Mutating a nanobody against a PepSY domain-containing protein

The target was a PepSY domain-containing protein from Siccirubricoccus.

Target sequence, possibly a single domain: MRIVLTFLLLLATSALAQEPAWLTPDQVRIVLQARGFTDIEGLERQGNDFVVRQAKRYGTPVRDLRLDAVTGQPREAPLLTEAQAREMLRDRGYTEVTEIGREGDTIHLRAVREGTPTEISIDARTGVVKR

Starting nanobody, numbered sequentially: QVQLQESGGGLVQAGGSLRLSCAASGTIFDIDAMGWYRQAPGKEREFVATILYNGITNYADSVKGRFTISRDNAKNTVYLQMNSLKPEDTAVYYCAVSEDVALIFRPGEAYWGQGTQVTVSS

All structures and effects on binding here were computed predictions, not measurements.

Round 1. D30E lengthened a CDR1 aspartate that formed a salt bridge with target R113 and packed against V129. Seemingly, the variant's predicted affinity was about the same as that of the starting design, which remained the running best. Glutamate kept those contacts and added a hydrogen bond to target Y94, suggesting that either acid fitted here.

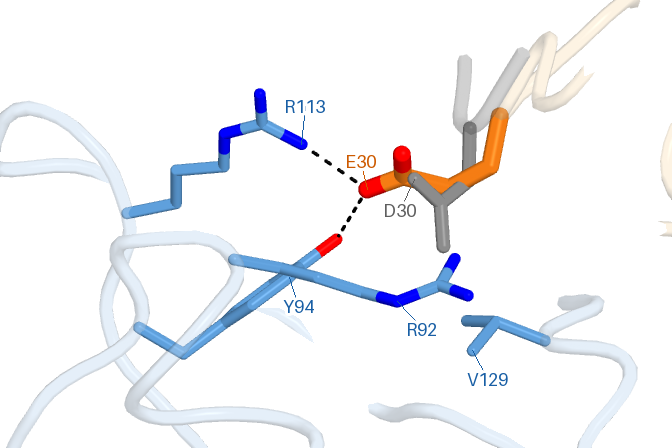
D30E beside target R92, Y94, R113 and V129, with the old side chain gray, the new one orange and target residues blue. Here and below, any dashes link polar atoms that lie close in one sampled model; a bond that most other predictions lack is treated as absent in the text.

Round 2. D32N+D100E+R106Q changed CDR1 and CDR3 residues that formed salt bridges with target R92, R35 and D68, respectively. Relative to the running best, the variant was predicted to bind worse and was dropped. N32 hydrogen-bonded to target R92, E100 only packed against V128, and Q106 had no stable partner. Losing these charge pairs together may have been the cost.

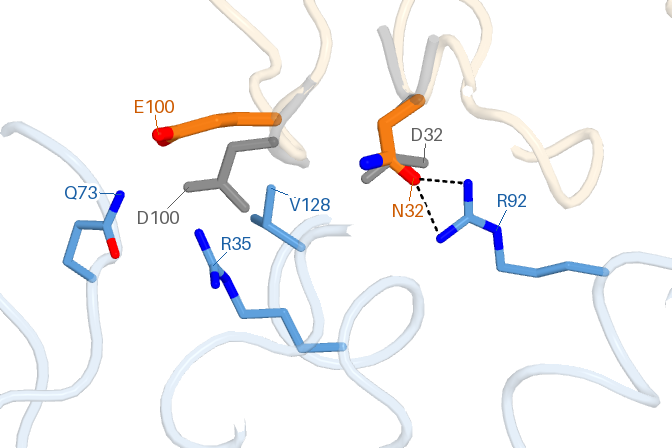
D100E and D32N with target R35, Q73, R92 and V128.

Round 3. D30Y+R106F put aromatic rings in place of the charges paired with target R113 and D68. For this variant, computed binding was roughly steady, and the running best stood. The nanobody shifted, setting Y30 against target R92, Y94 and I120, and F106 against A21, L23 and V70. The new packing perhaps offset the lost salt bridges and CDR2 hydrogen bonds.

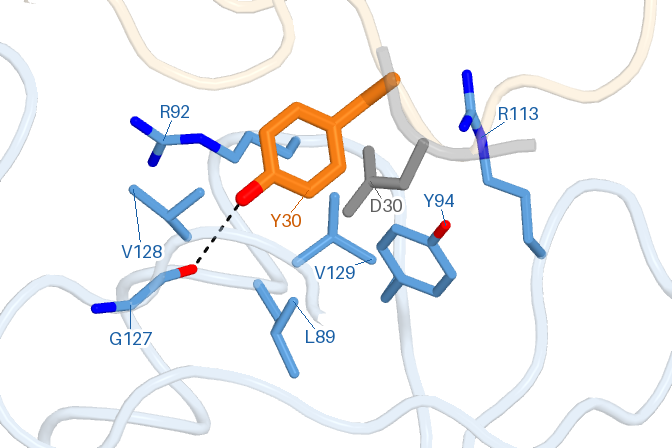
D30Y with target R92, Y94, R113, V129 and nearby residues.

Round 4. Y53N+V101L altered two residues facing the target helix that carries A34. In CDR2, Y53 hydrogen-bonded to the A34 backbone and packed against target R92; in CDR3, V101 touched target V31, A34 and R35. The variant's predicted affinity was far lower than the running best's, and it was discarded. No reliable binding arrangement emerged, so contacts could not show which mutation mattered.

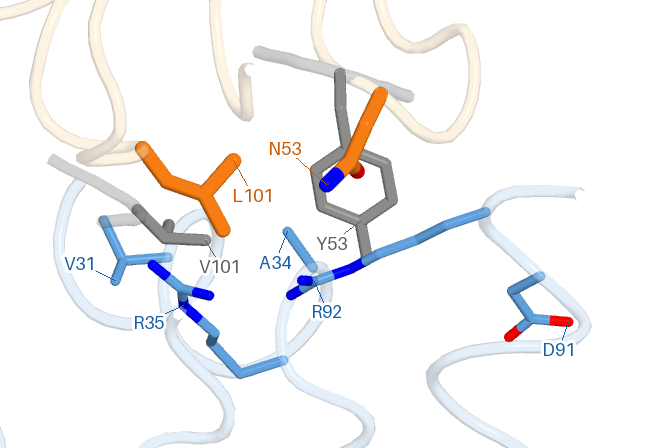
V101L and Y53N with target V31, A34, R35, D91 and R92.

Round 5. D32N+D100K neutralized the acid paired with target R92 and reversed the charge paired with R35. Relative to the running best, the variant was predicted to bind about the same and was not kept. N32 hydrogen-bonded to target R92, while K100 only grazed Q73 and V128. New backbone hydrogen bonds from CDR1 to target V129 and R131 may have compensated.

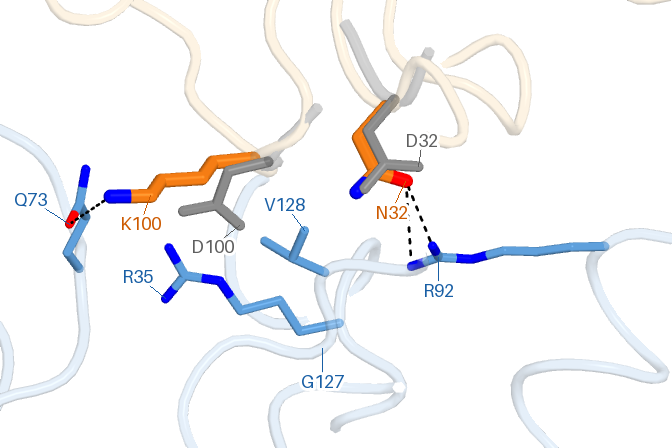
D100K and D32N with target R35, Q73, R92 and V128.

Round 6. D100E alone lengthened the CDR3 acid that contacted target R35, Q73 and V128. For D100E, predicted binding was higher, making it the running best. E100 lacked the R35 salt bridge here but kept the other contacts and reached target T126, while CDR1 bonded to target V129 and R131. Extra reach may have helped, though those CDR1 bonds had brought no net gain in round 5.

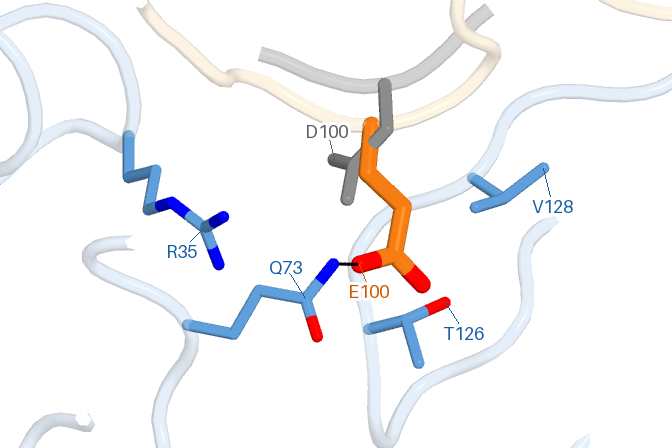
D100E with target R35, Q73, T126 and V128.

Round 7. D30Q+D32N+R106G removed several charges. D30 now paired with target R92, R113 and R131, D32 paired with R92, and R106 rested on target T71. The variant's computed affinity was lower than the running best's, and it was set aside. The nanobody moved: Q30 merely packed against target R92 and Y94, N32 made slight contact, and G106 held nothing steadily. Removing both acids beside an arginine-rich patch plausibly contributed.

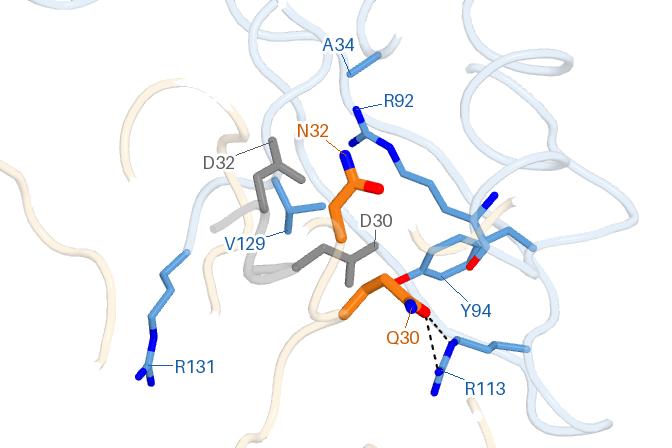
D30Q and D32N with target R92, Y94, R113, V129 and R131.

Round 8. D30E+L52T+E99Q changed the acid among the target's arginines, a CDR2 leucine brushing target I30 and A34, and a CDR3 glutamate against target V128. Relative to the running best, the variant was expected to bind far worse and was dropped. E30 kept its salt bridges, T52 touched target A34 and Q99 stayed on V128, but nanobody V101 lost target V31 and A34. D30E had been tolerated earlier, casting suspicion on the other mutations, though the contacts poorly explained so large a fall.

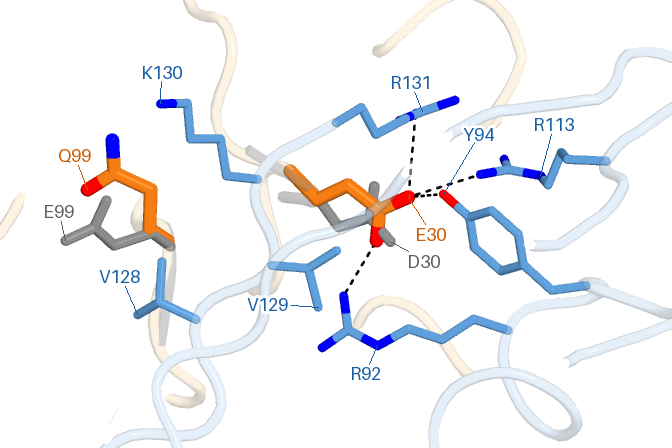
D30E and E99Q with target R92, R113, V128, K130 and R131.

Round 9. D32A+I56Y removed the acid paired with target R92 and enlarged a CDR2 residue lying on target I30. For this pair, predicted binding was higher, and both mutations entered the running best. A32 scarcely reached target R92, Y56 still covered I30, and nanobody F29 settled against target Y94, V129 and R131. That aromatic packing may have outweighed the lost polar contacts, but neither mutation could be credited alone.

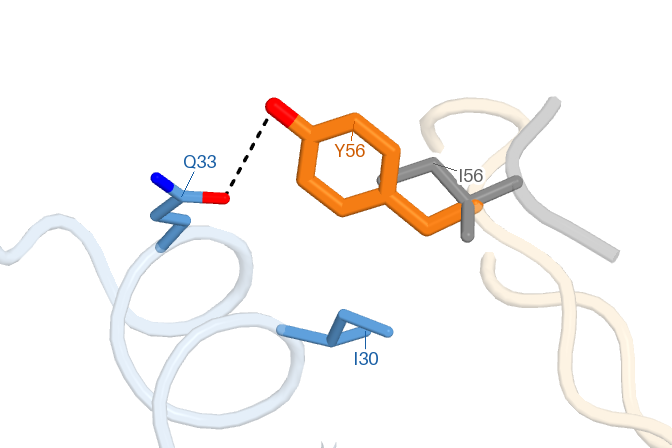
I56Y with target I30 and Q33.

Round 10. F29Y+D30Y+L103A altered the phenylalanine against target Y94 and V129, the acid paired with R92 and R113, and a CDR3 leucine covering target Q27, I30 and V31. The variant's modelled affinity was far below the running best's, and it was discarded. In a shifted complex, Y29 lost its packing, Y30 could form no salt bridges, and A103 reached only target Q27. Since D30Y had been tolerated in round 3, lost hydrophobic contact at 29 and 103 seemed a likelier cause.

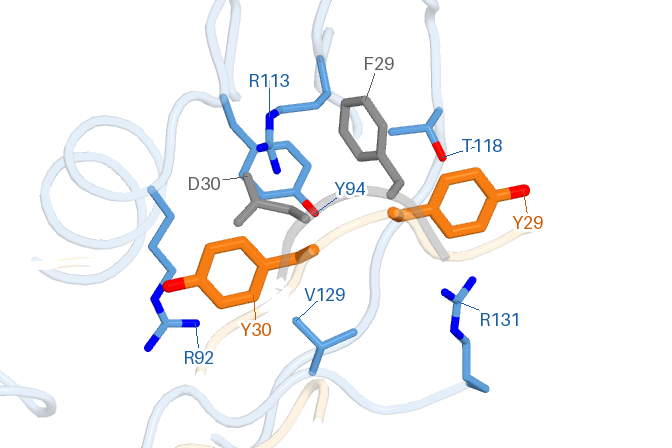
F29Y and D30Y with target R92, Y94, R113 and V129, the old nanobody overlaid on the new pose.

Round 11. Y56V+E100V+R106Q replaced the tyrosine on target I30, a glutamate now contacting target R35, Q73, T126 and V128, and an arginine touching target T71 and Q73. Relative to the running best, the variant was predicted to bind better and took its place. V56 stayed on target I30, Q106 stayed on T71, and V100 lightly touched T126 and V128. These contacts did not explain the gain, but suggested that position 100 needed no charge.

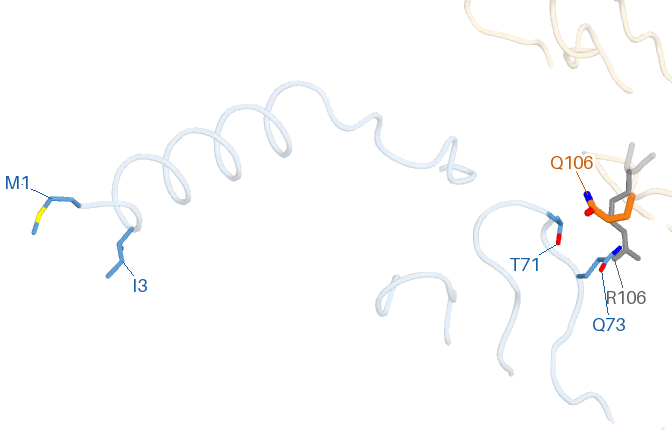
R106Q with target M1, I3, T71 and Q73.

Round 12. L52F+V56Y enlarged two CDR2 residues, one skimming target I30 and A34, the other resting on I30. For this pair, computed binding was lower, so neither was kept. F52 packed against target I30, V31 and A34, and Y56 reached Q33, but CDR3 lost packing with target Q27 and T71. Tyrosine had been acceptable at 56 before, so F52, alone or beside it, may have crowded the helix.

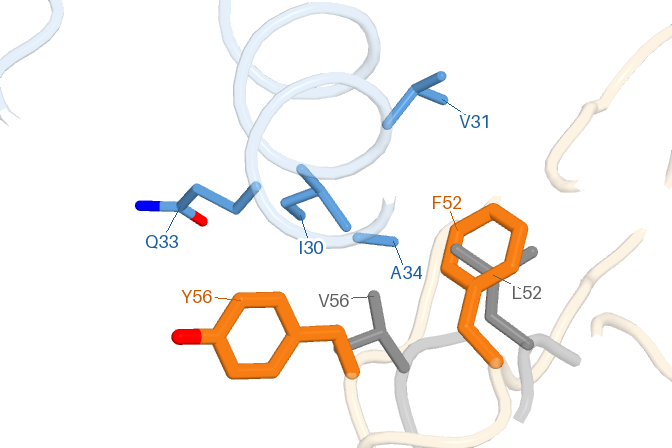
L52F and V56Y with target I30, V31, Q33 and A34.

Round 13. V56F+V101Q replaced the valines on target I30 and on target A34 and R35. The variant's predicted affinity was far lower than the running best's, and it was dropped. F56 added target Q33, and Q101 retained valine's contacts, including the backbone hydrogen bond to R35, so the contacts explained little. Together with round 4, this hinted that position 101 disfavored larger side chains, although neither round isolated it.

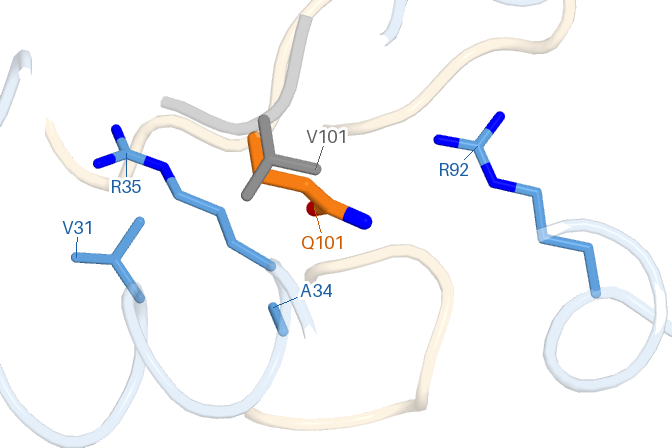
V101Q with target V31, A34, R35 and R92.

Round 14. Q106R restored arginine where glutamine lay against target T71. Relative to the running best, Q106R was expected to bind about the same and was not adopted. R106 also packed against T71, without a salt bridge, so its charge apparently added little. CDR1 exchanged F29 packing for backbone bonds to target V129 and R131.

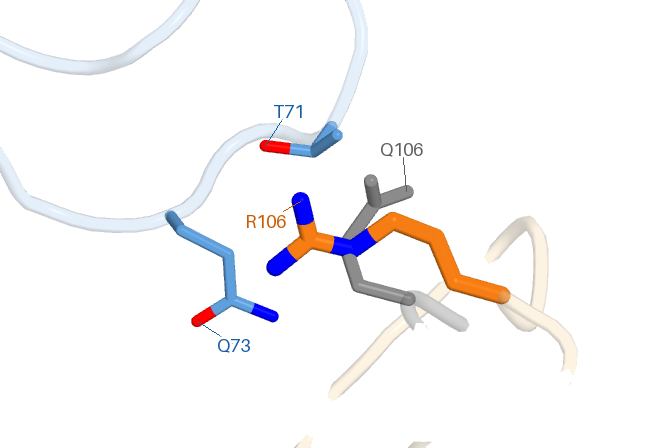
Q106R with target T71 and Q73.

Round 15. A32N+Y53F enlarged the alanine near target R92 and removed the hydroxyl from the tyrosine hydrogen-bonded to the target's A34 backbone. For this pair, predicted binding was far lower, and the running best stood. No dependable complex was obtained. Asparagine at 32 had been tolerated in round 5, whereas both variants lacking Y53 fared very poorly, suggesting that its hydroxyl helped position the nanobody.

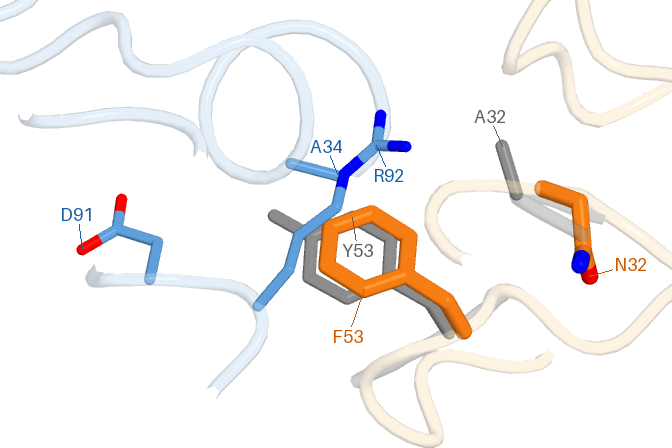
Y53F and A32N with target A34, D91 and R92, the variant overlaid on the earlier design's pose.

Round 16. N58F+Q106R replaced a CDR2 asparagine hydrogen-bonded to target Q27 and the glutamine on target T71. The variant's predicted affinity was higher than the running best's, and both mutations were kept. F58 packed against target L23 and Q27, while R106 formed a salt bridge with target D68 despite the like charge of nearby R75. Because Q106R alone had changed little, the ring's nonpolar packing probably drove the gain, perhaps aided by that salt bridge.

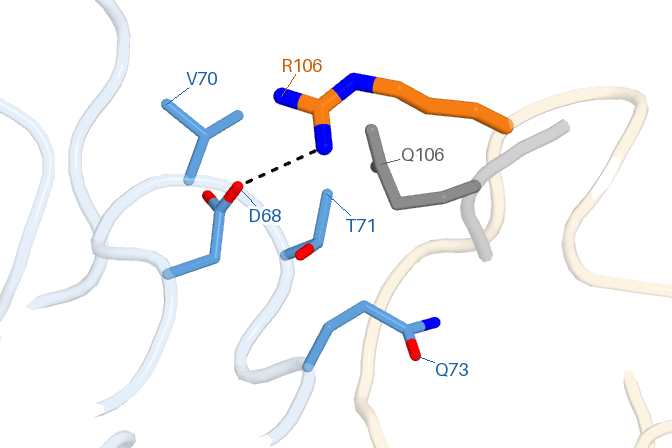
Q106R with target D68, V70, T71 and Q73.

The round 16 design was the overall best, with a confidently modelled interface and far better predicted binding than the start. Its net mutations were D32A+I56V+N58F+D100V.

Final nanobody: QVQLQESGGGLVQAGGSLRLSCAASGTIFDIAAMGWYRQAPGKEREFVATILYNGVTFYADSVKGRFTISRDNAKNTVYLQMNSLKPEDTAVYYCAVSEVVALIFRPGEAYWGQGTQVTVSS

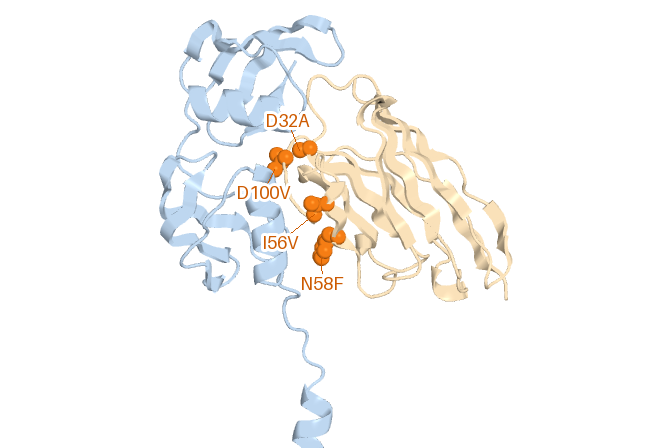
The whole final complex, with the target pale blue, the nanobody pale orange and side chains differing from the start as orange spheres.

The predictions favored nonpolar cover for target L23 and the helix from Q27 to R35, supplied by nanobody V56, F58, V101 and L103. They also favored tyrosine at 53, able to hydrogen-bond to the target's A34 backbone. In CDR1, phenylalanine at 29 and an acid at 30 suited the patch around target Y94, R113, V129 and R131. Backbone hydrogen bonds secured CDR1 there and held CDR3 against target T71. Charge appeared optional at nanobody positions 32, 100 and 106, where alanine, valine and either arginine or glutamine served.

The predictions argued against replacing nanobody Y53, enlarging V101, shrinking L103, swapping L52 for threonine or phenylalanine, or neutralizing E99, although each warning came from combined mutations. Overall, they favored side chains of modest bulk against the middle of the target helix, an aromatic ring near target L23, and negative charge facing the target's arginine patch.